Client: The target is a DUF4258 domain-containing protein from Algoriphagus: MDFDFSIHSLEQMTSRGITNSQVIEVLKNPDQVIKESEVSDIEVYQSIFKNIQGGNYMIRVFVNRTKNPKLVVTVYKTTKVFKYWQNEGNL

My starting design is a 64-residue minibinder: MKLRKITRAEAKKYGYDELYAADDDGDDYMTLRDYELIYPNASFDELINIAEAQGFTIYVRLAA

Predicted structure:
């Protein structure tokens, strides 16, 4: 599955310190893929990474699935993993 | 970089690349441009509603 990158997404990768390798890994092997909303064409590919202190952070890659190839519109990095992690309930 | 908390009404006079959605920890920021690209059919007010529902506060970057 092939993806294109918007100019904006490439600029945000640079400004936010997100590497091309990290984004490619998230797109190939996401920990989760979630729908941003029922009315949005955006899916979020997201994965947890470890920083050098052993703490977790998440990279979230926002993809417009209606394009062919699909288009990465932006990327976001956060230590607030719990905020975005999709739980499957209390199982 | 200096950020100032801004009301929704005042924010309307700034460009989307000048408005930041950030949490109190200051780890990373999203811009309202990011939100516009994620939700291309949302109005300005809807974008701010979404950012606030996700736990962000809206700031403007001060020239300093």

What does the site look like?

Consultant: The target's strands supply Ile42, Phe62 and the stretch from Val73 to Thr78. Its helices add His8, Gln12, Arg16, Lys83 and Tyr84, and its loops Glu36, Thr79 and Lys80. All structures and binding effects here are computed rather than measured.

Client: What does Y39G do, in the loop after the binder's second helix?

Consultant: It is predicted to bind worse. Tyr39 lies against target Glu36 and hydrogen-bonds to it. Glycine has no side chain for either job, a likely cause, though the mutant cannot be placed reliably.

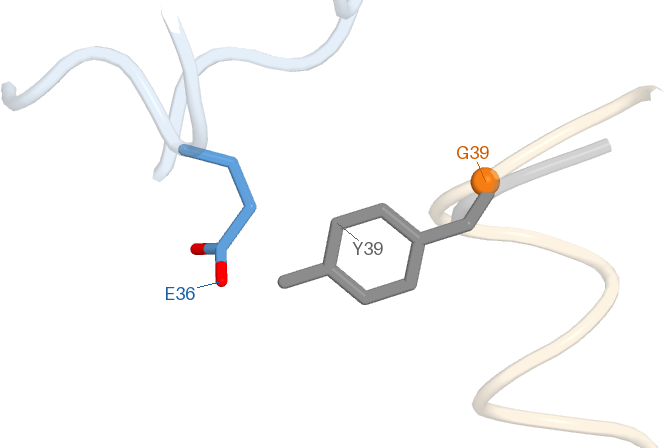
Y39G overlaid on the earlier pose near target Glu36, with the old side chain gray, the new residue orange and the target blue. Each close-up shows one of several predicted models, with close polar atoms joined by dashes; only those that persist from model to model count as bonds in the text.

Client: And D34T, Y39F and Q54M together?

Consultant: Computed binding goes down sharply. In the parent, Asp34 on the second helix hydrogen-bonds to target His8 and Thr74 and forms a salt bridge with Arg16, while binder Gln54 makes a backbone hydrogen bond with target Lys83. The mutant gives up the aspartate's charge and Tyr39's hydroxyl, but its pose is uncertain and no single substitution can be blamed.

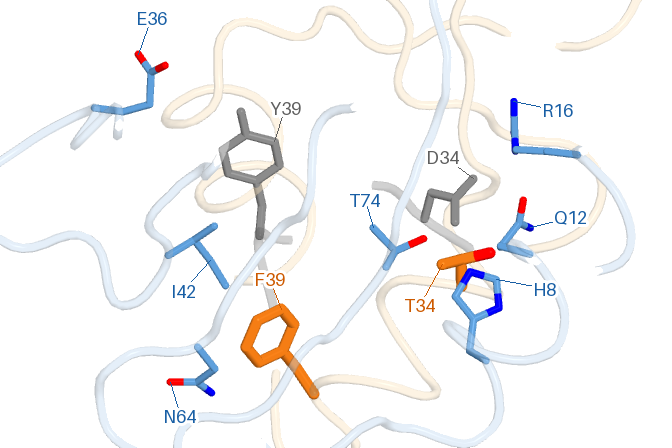
D34T and Y39F, with target His8, Arg16, Glu36 and Thr74.

Client: What about Y29E, I38D and Y39F?

Consultant: That mutant ranks far lower, so the starting design remains the parent. Binder Tyr29 makes a backbone hydrogen bond with target Arg16, and binder Ile38 nestles among target Glu36, Ile42, Phe62 and Thr74. A carboxylate probably suits that partly greasy, partly acidic spot poorly, but three substitutions and no dependable pose leave the cause open.

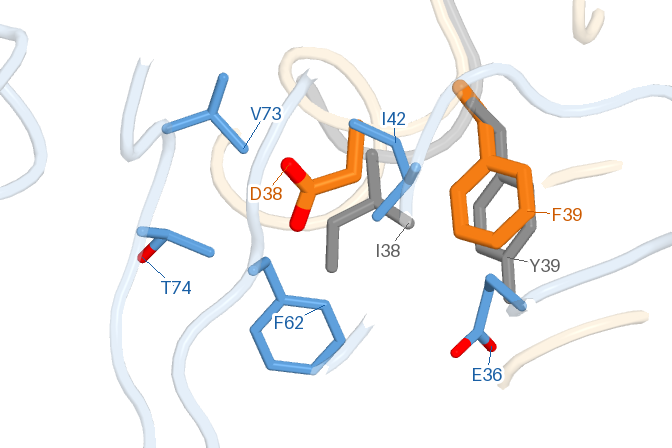
I38D and Y39F overlaid on the earlier pose, with target Glu36, Ile42, Phe62 and Thr74.

Client: How does the loop substitution F56K fare?

Consultant: Predicted binding is improved, making this the parent. Either side chain only grazes target Tyr76, Lys83 and Tyr84. The benefit may be indirect: binder Asp28 gains a hydrogen bond to target Tyr76, contact with Lys80 and a salt bridge to Lys83.

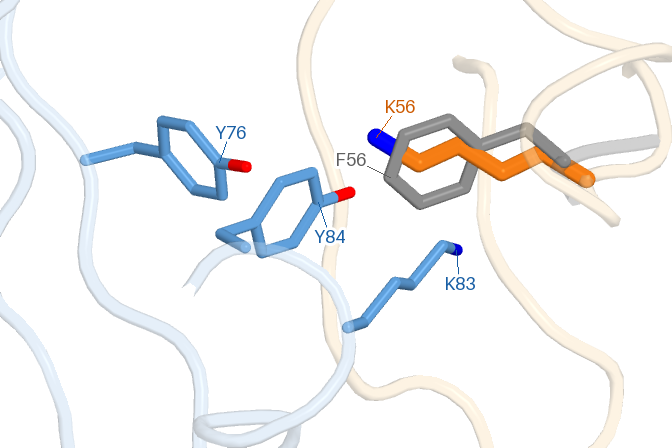
F56K beside target Tyr76, Lys83 and Tyr84.

Client: And M30L, in the third strand?

Consultant: It is predicted to be deleterious. Both residues rest on target Tyr76, but binder Asp28 loses its new contacts, and binder Lys56 comes near the similarly charged target Lys83. Branched leucine may fit differently enough to shift the neighboring loop.

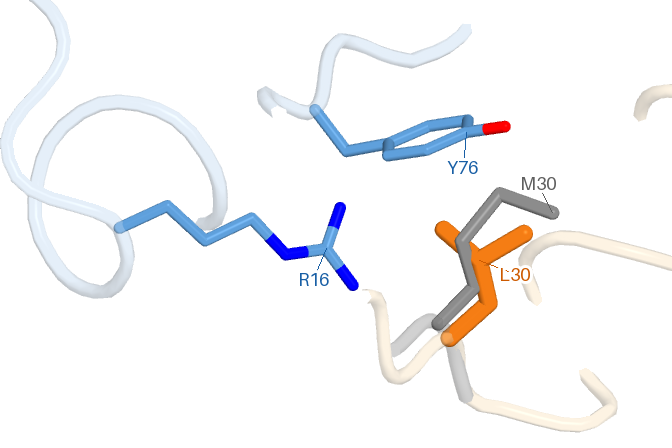
M30L with target Arg16 and Tyr76.

Client: What comes of R33E, K56F and V60I?

Consultant: Together they rank lower. Binder position 33 still touches target His8, position 56 stays marginal, and position 60 has no lasting contact. Binder Asp28 loses its hold on target Lys80 and Tyr84. Undoing F56K plausibly contributes, though it is not isolated here.

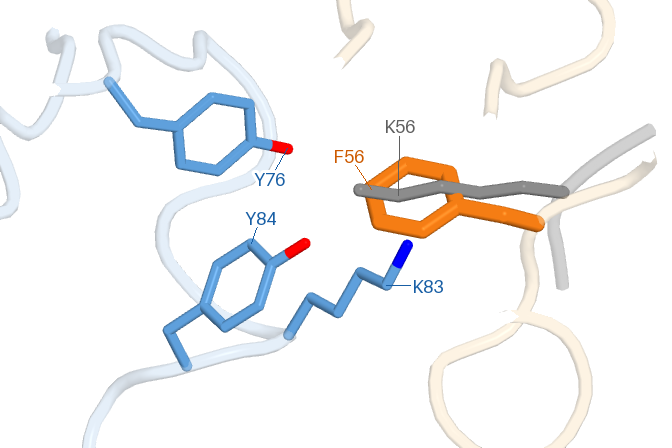
K56F near target Tyr76, Lys83 and Tyr84.

Client: And D34Q with I48V and T57E?

Consultant: Computed binding goes up, and all three carry forward. Gln34 trades the salt bridge with target Arg16 and the hydrogen bond to His8 for hydrogen bonds to Gln12, Arg16 and the Val75 backbone, keeping the one to Thr74. Binder Tyr29 also gains contact with Arg16. Binder positions 48 and 57 make no steady contact, so glutamine is the likeliest contributor, though this mutant alone cannot establish that.

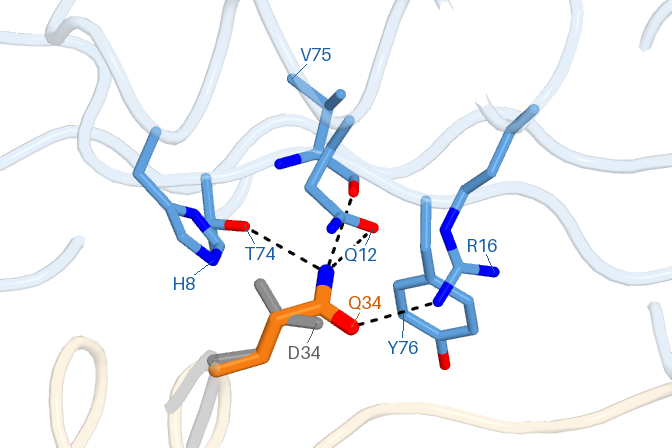
D34Q among target His8, Gln12, Arg16, Thr74 and Val75.

Client: What happens with Q34S?

Consultant: Predicted binding is reduced. Serine hydrogen-bonds to target His8 and Thr74, but appears too short to keep the links to Gln12, Arg16 and Val75.

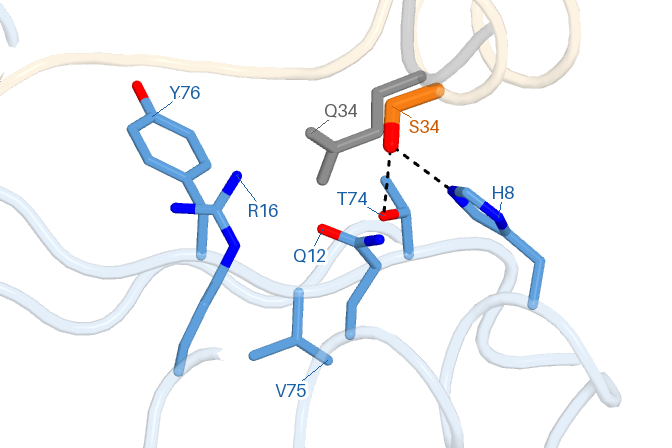
Q34S among target His8, Gln12, Arg16, Thr74 and Val75.

Client: How about Q34T, Q54Y and K56N?

Consultant: This mutant is predicted to bind far worse. Thr34 hydrogen-bonds only to target His8. Tyr54 replaces a backbone bond to target Lys83 with contacts to Glu36 and Tyr84, and position 56 switches its hydrogen bond from target Tyr84 to Lys83. Binder Asp27 also lets go of target Thr79. Losing glutamine's network probably matters, but the effects are entangled.

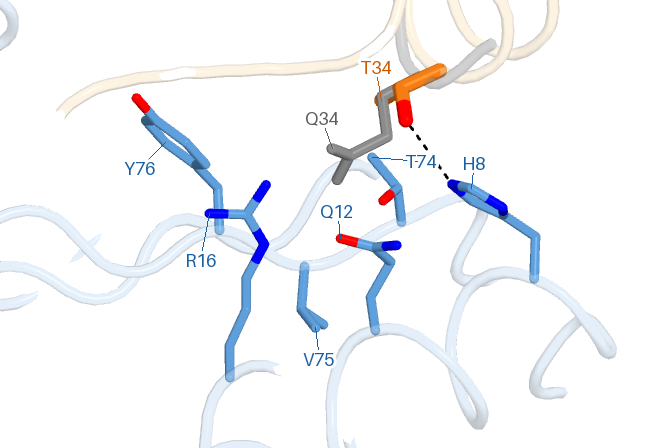
Q34T with target His8, Gln12, Arg16, Thr74 and Val75.

Client: What does G26R do, in the binder's acidic loop?

Consultant: It ranks higher and becomes the parent. Neither glycine nor arginine touches the target consistently, so the contacts do not explain the gain.

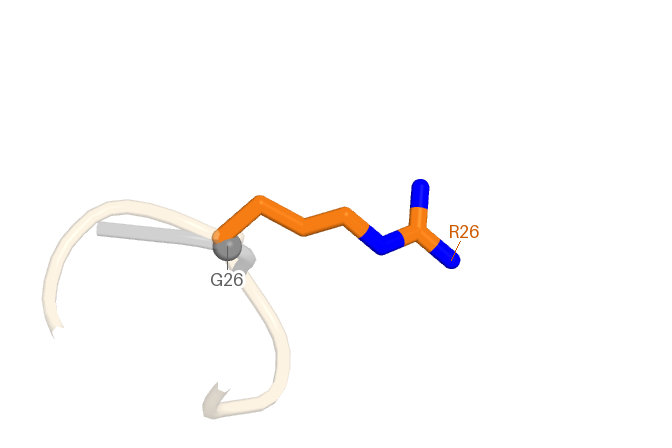
G26R, with no target residue close enough to draw.

Client: And Q34D, restoring the original residue?

Consultant: Computed binding goes down steeply. Aspartate recovers the salt bridge to target Arg16 but loses Gln12 and the Val75 backbone, and binder Tyr29 parts from Arg16. This isolates the value of Gln34. Its longer amide side chain both donates and accepts hydrogen bonds, which seems to count for more here than charge.

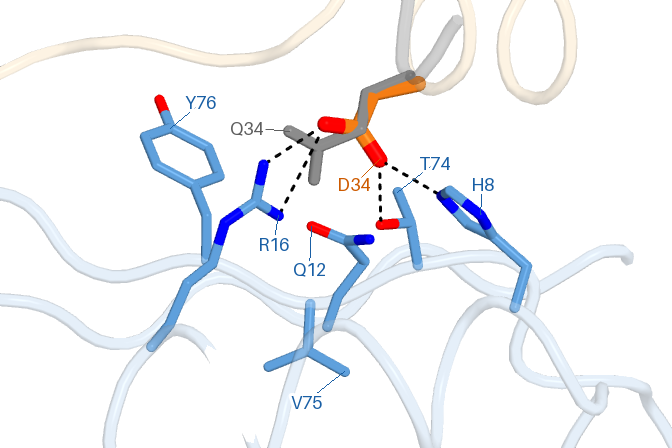
Q34D among target His8, Gln12, Arg16, Thr74 and Val75.

Client: What about D27M, back in the acidic loop?

Consultant: Predicted binding is essentially unchanged, and the parent stays. Asp27 hydrogen-bonds to target Thr79 and pairs with Lys80, whereas methionine merely brushes them. The contacts leave it unclear why this costs so little.

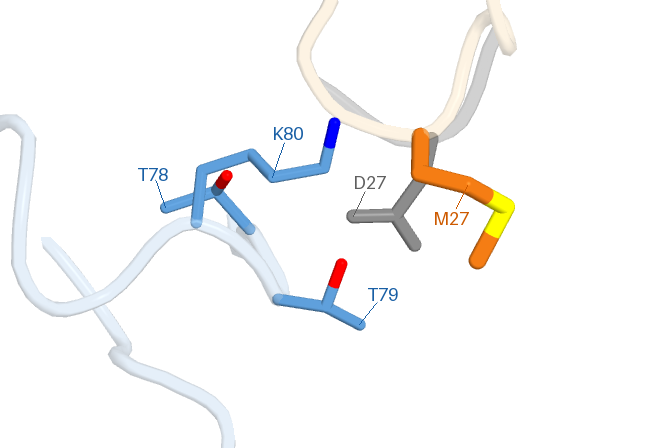
D27M beside target Thr78, Thr79 and Lys80.

Client: How does R33G fare?

Consultant: It ranks lower. Arg33 only skims target His8, and glycine loses even that. Since glycine tends to destabilize helices, the cost may lie in loosening the binder's second helix.

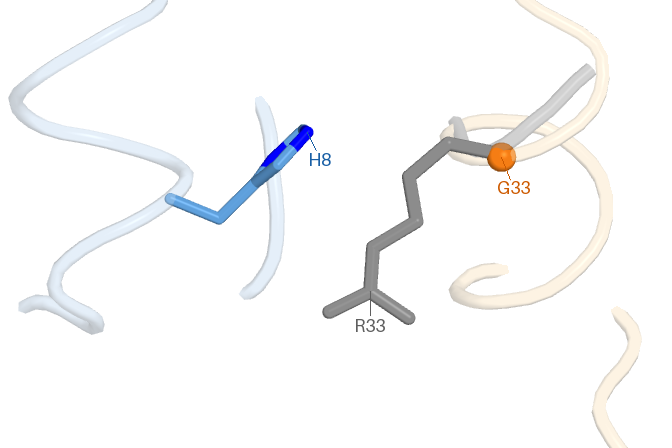
R33G near target His8.

Client: And M30Q?

Consultant: The substitution is predicted to be deleterious. Glutamine still lies on target Tyr76, but binder Asp27 loses its salt bridge to target Lys80, and binder Asp28 its contact with target Thr78. Leucine also disturbs this loop, suggesting that methionine's flexible, nonpolar chain helps position it.

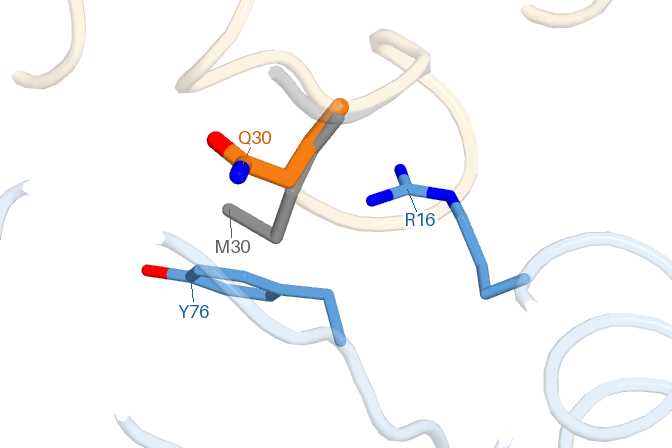
M30Q with target Arg16 and Tyr76.

Client: What does Y29I do, on the same strand?

Consultant: It is predicted to bind better, and is kept. The backbone hydrogen bond to target Arg16 survives, although tyrosine's packing there goes, as does binder Lys56's bond to target Tyr84. Binder Asp27 and Asp28 gain hydrogen bonds to target Thr78 and Tyr76, respectively. Isoleucine favors strands and may steady this segment.

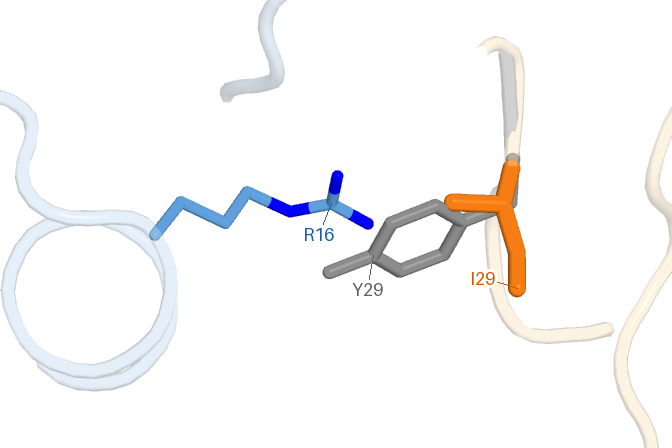
Y29I beside target Arg16.

Client: What about D25N?

Consultant: Predicted binding is reduced. This loop residue's salt bridge to target Lys80 becomes a hydrogen bond, suggesting that the charge matters. Binder Asp27 also loses its bond to target Thr78, and binder Gln54 its contact with target Tyr84.

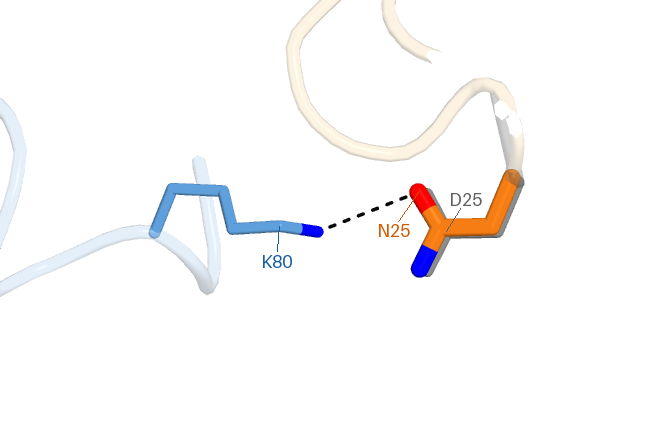
D25N beside target Lys80.

Client: And I38W, in the second helix?

Consultant: It ranks far lower. Ile38 fits against target Phe62 and Thr74, where tryptophan may be too bulky, though the mutant gives no trustworthy pose to confirm that.

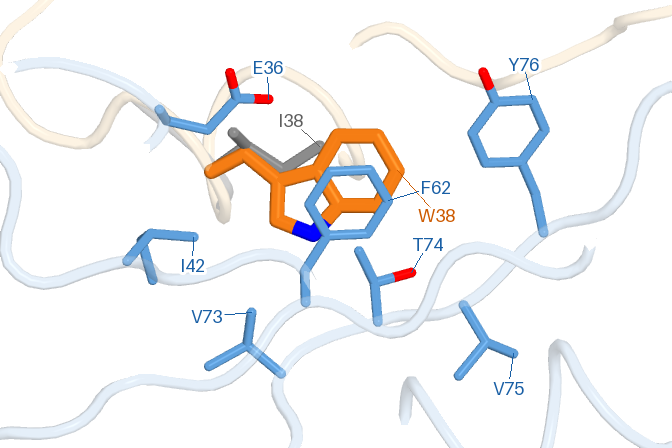
I38W overlaid on the earlier pose, with target Glu36, Ile42, Phe62 and Thr74.

Client: Which design comes out best overall?

Consultant: The one carrying G26R, Y29I, D34Q, I48V, F56K and T57E. It is predicted to bind far better than the start, with a confidently modelled interface: MKLRKITRAEAKKYGYDELYAADDDRDDIMTLRQYELIYPNASFDELVNIAEAQGKEIYVRLAA

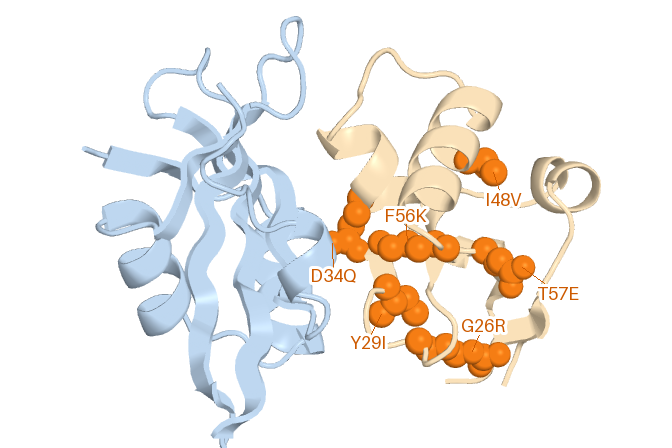
The final complex, with the target pale blue, the binder pale orange and the changed side chains as orange spheres.

Client: So what does this target want from a binder?

Consultant: The predictions favor glutamine at binder position 34, reaching target Gln12, Arg16, Thr74 and Val75. Around it they favor a compact hydrophobic Ile38 against target Phe62, Met30 on target Tyr76, and Tyr39 bonded to target Glu36. An acidic binder loop, notably Asp25 and Asp28, complements target Lys80 and Lys83, though position 27 tolerates methionine. Binder Arg26, Ile29 and Lys56 are also preferred, perhaps for indirect reasons.

They disfavor short side chains at binder position 34, glycine at 33 or 39, leucine or glutamine at 30, losing the charge at 25, and bulk, or possibly charge, at 38.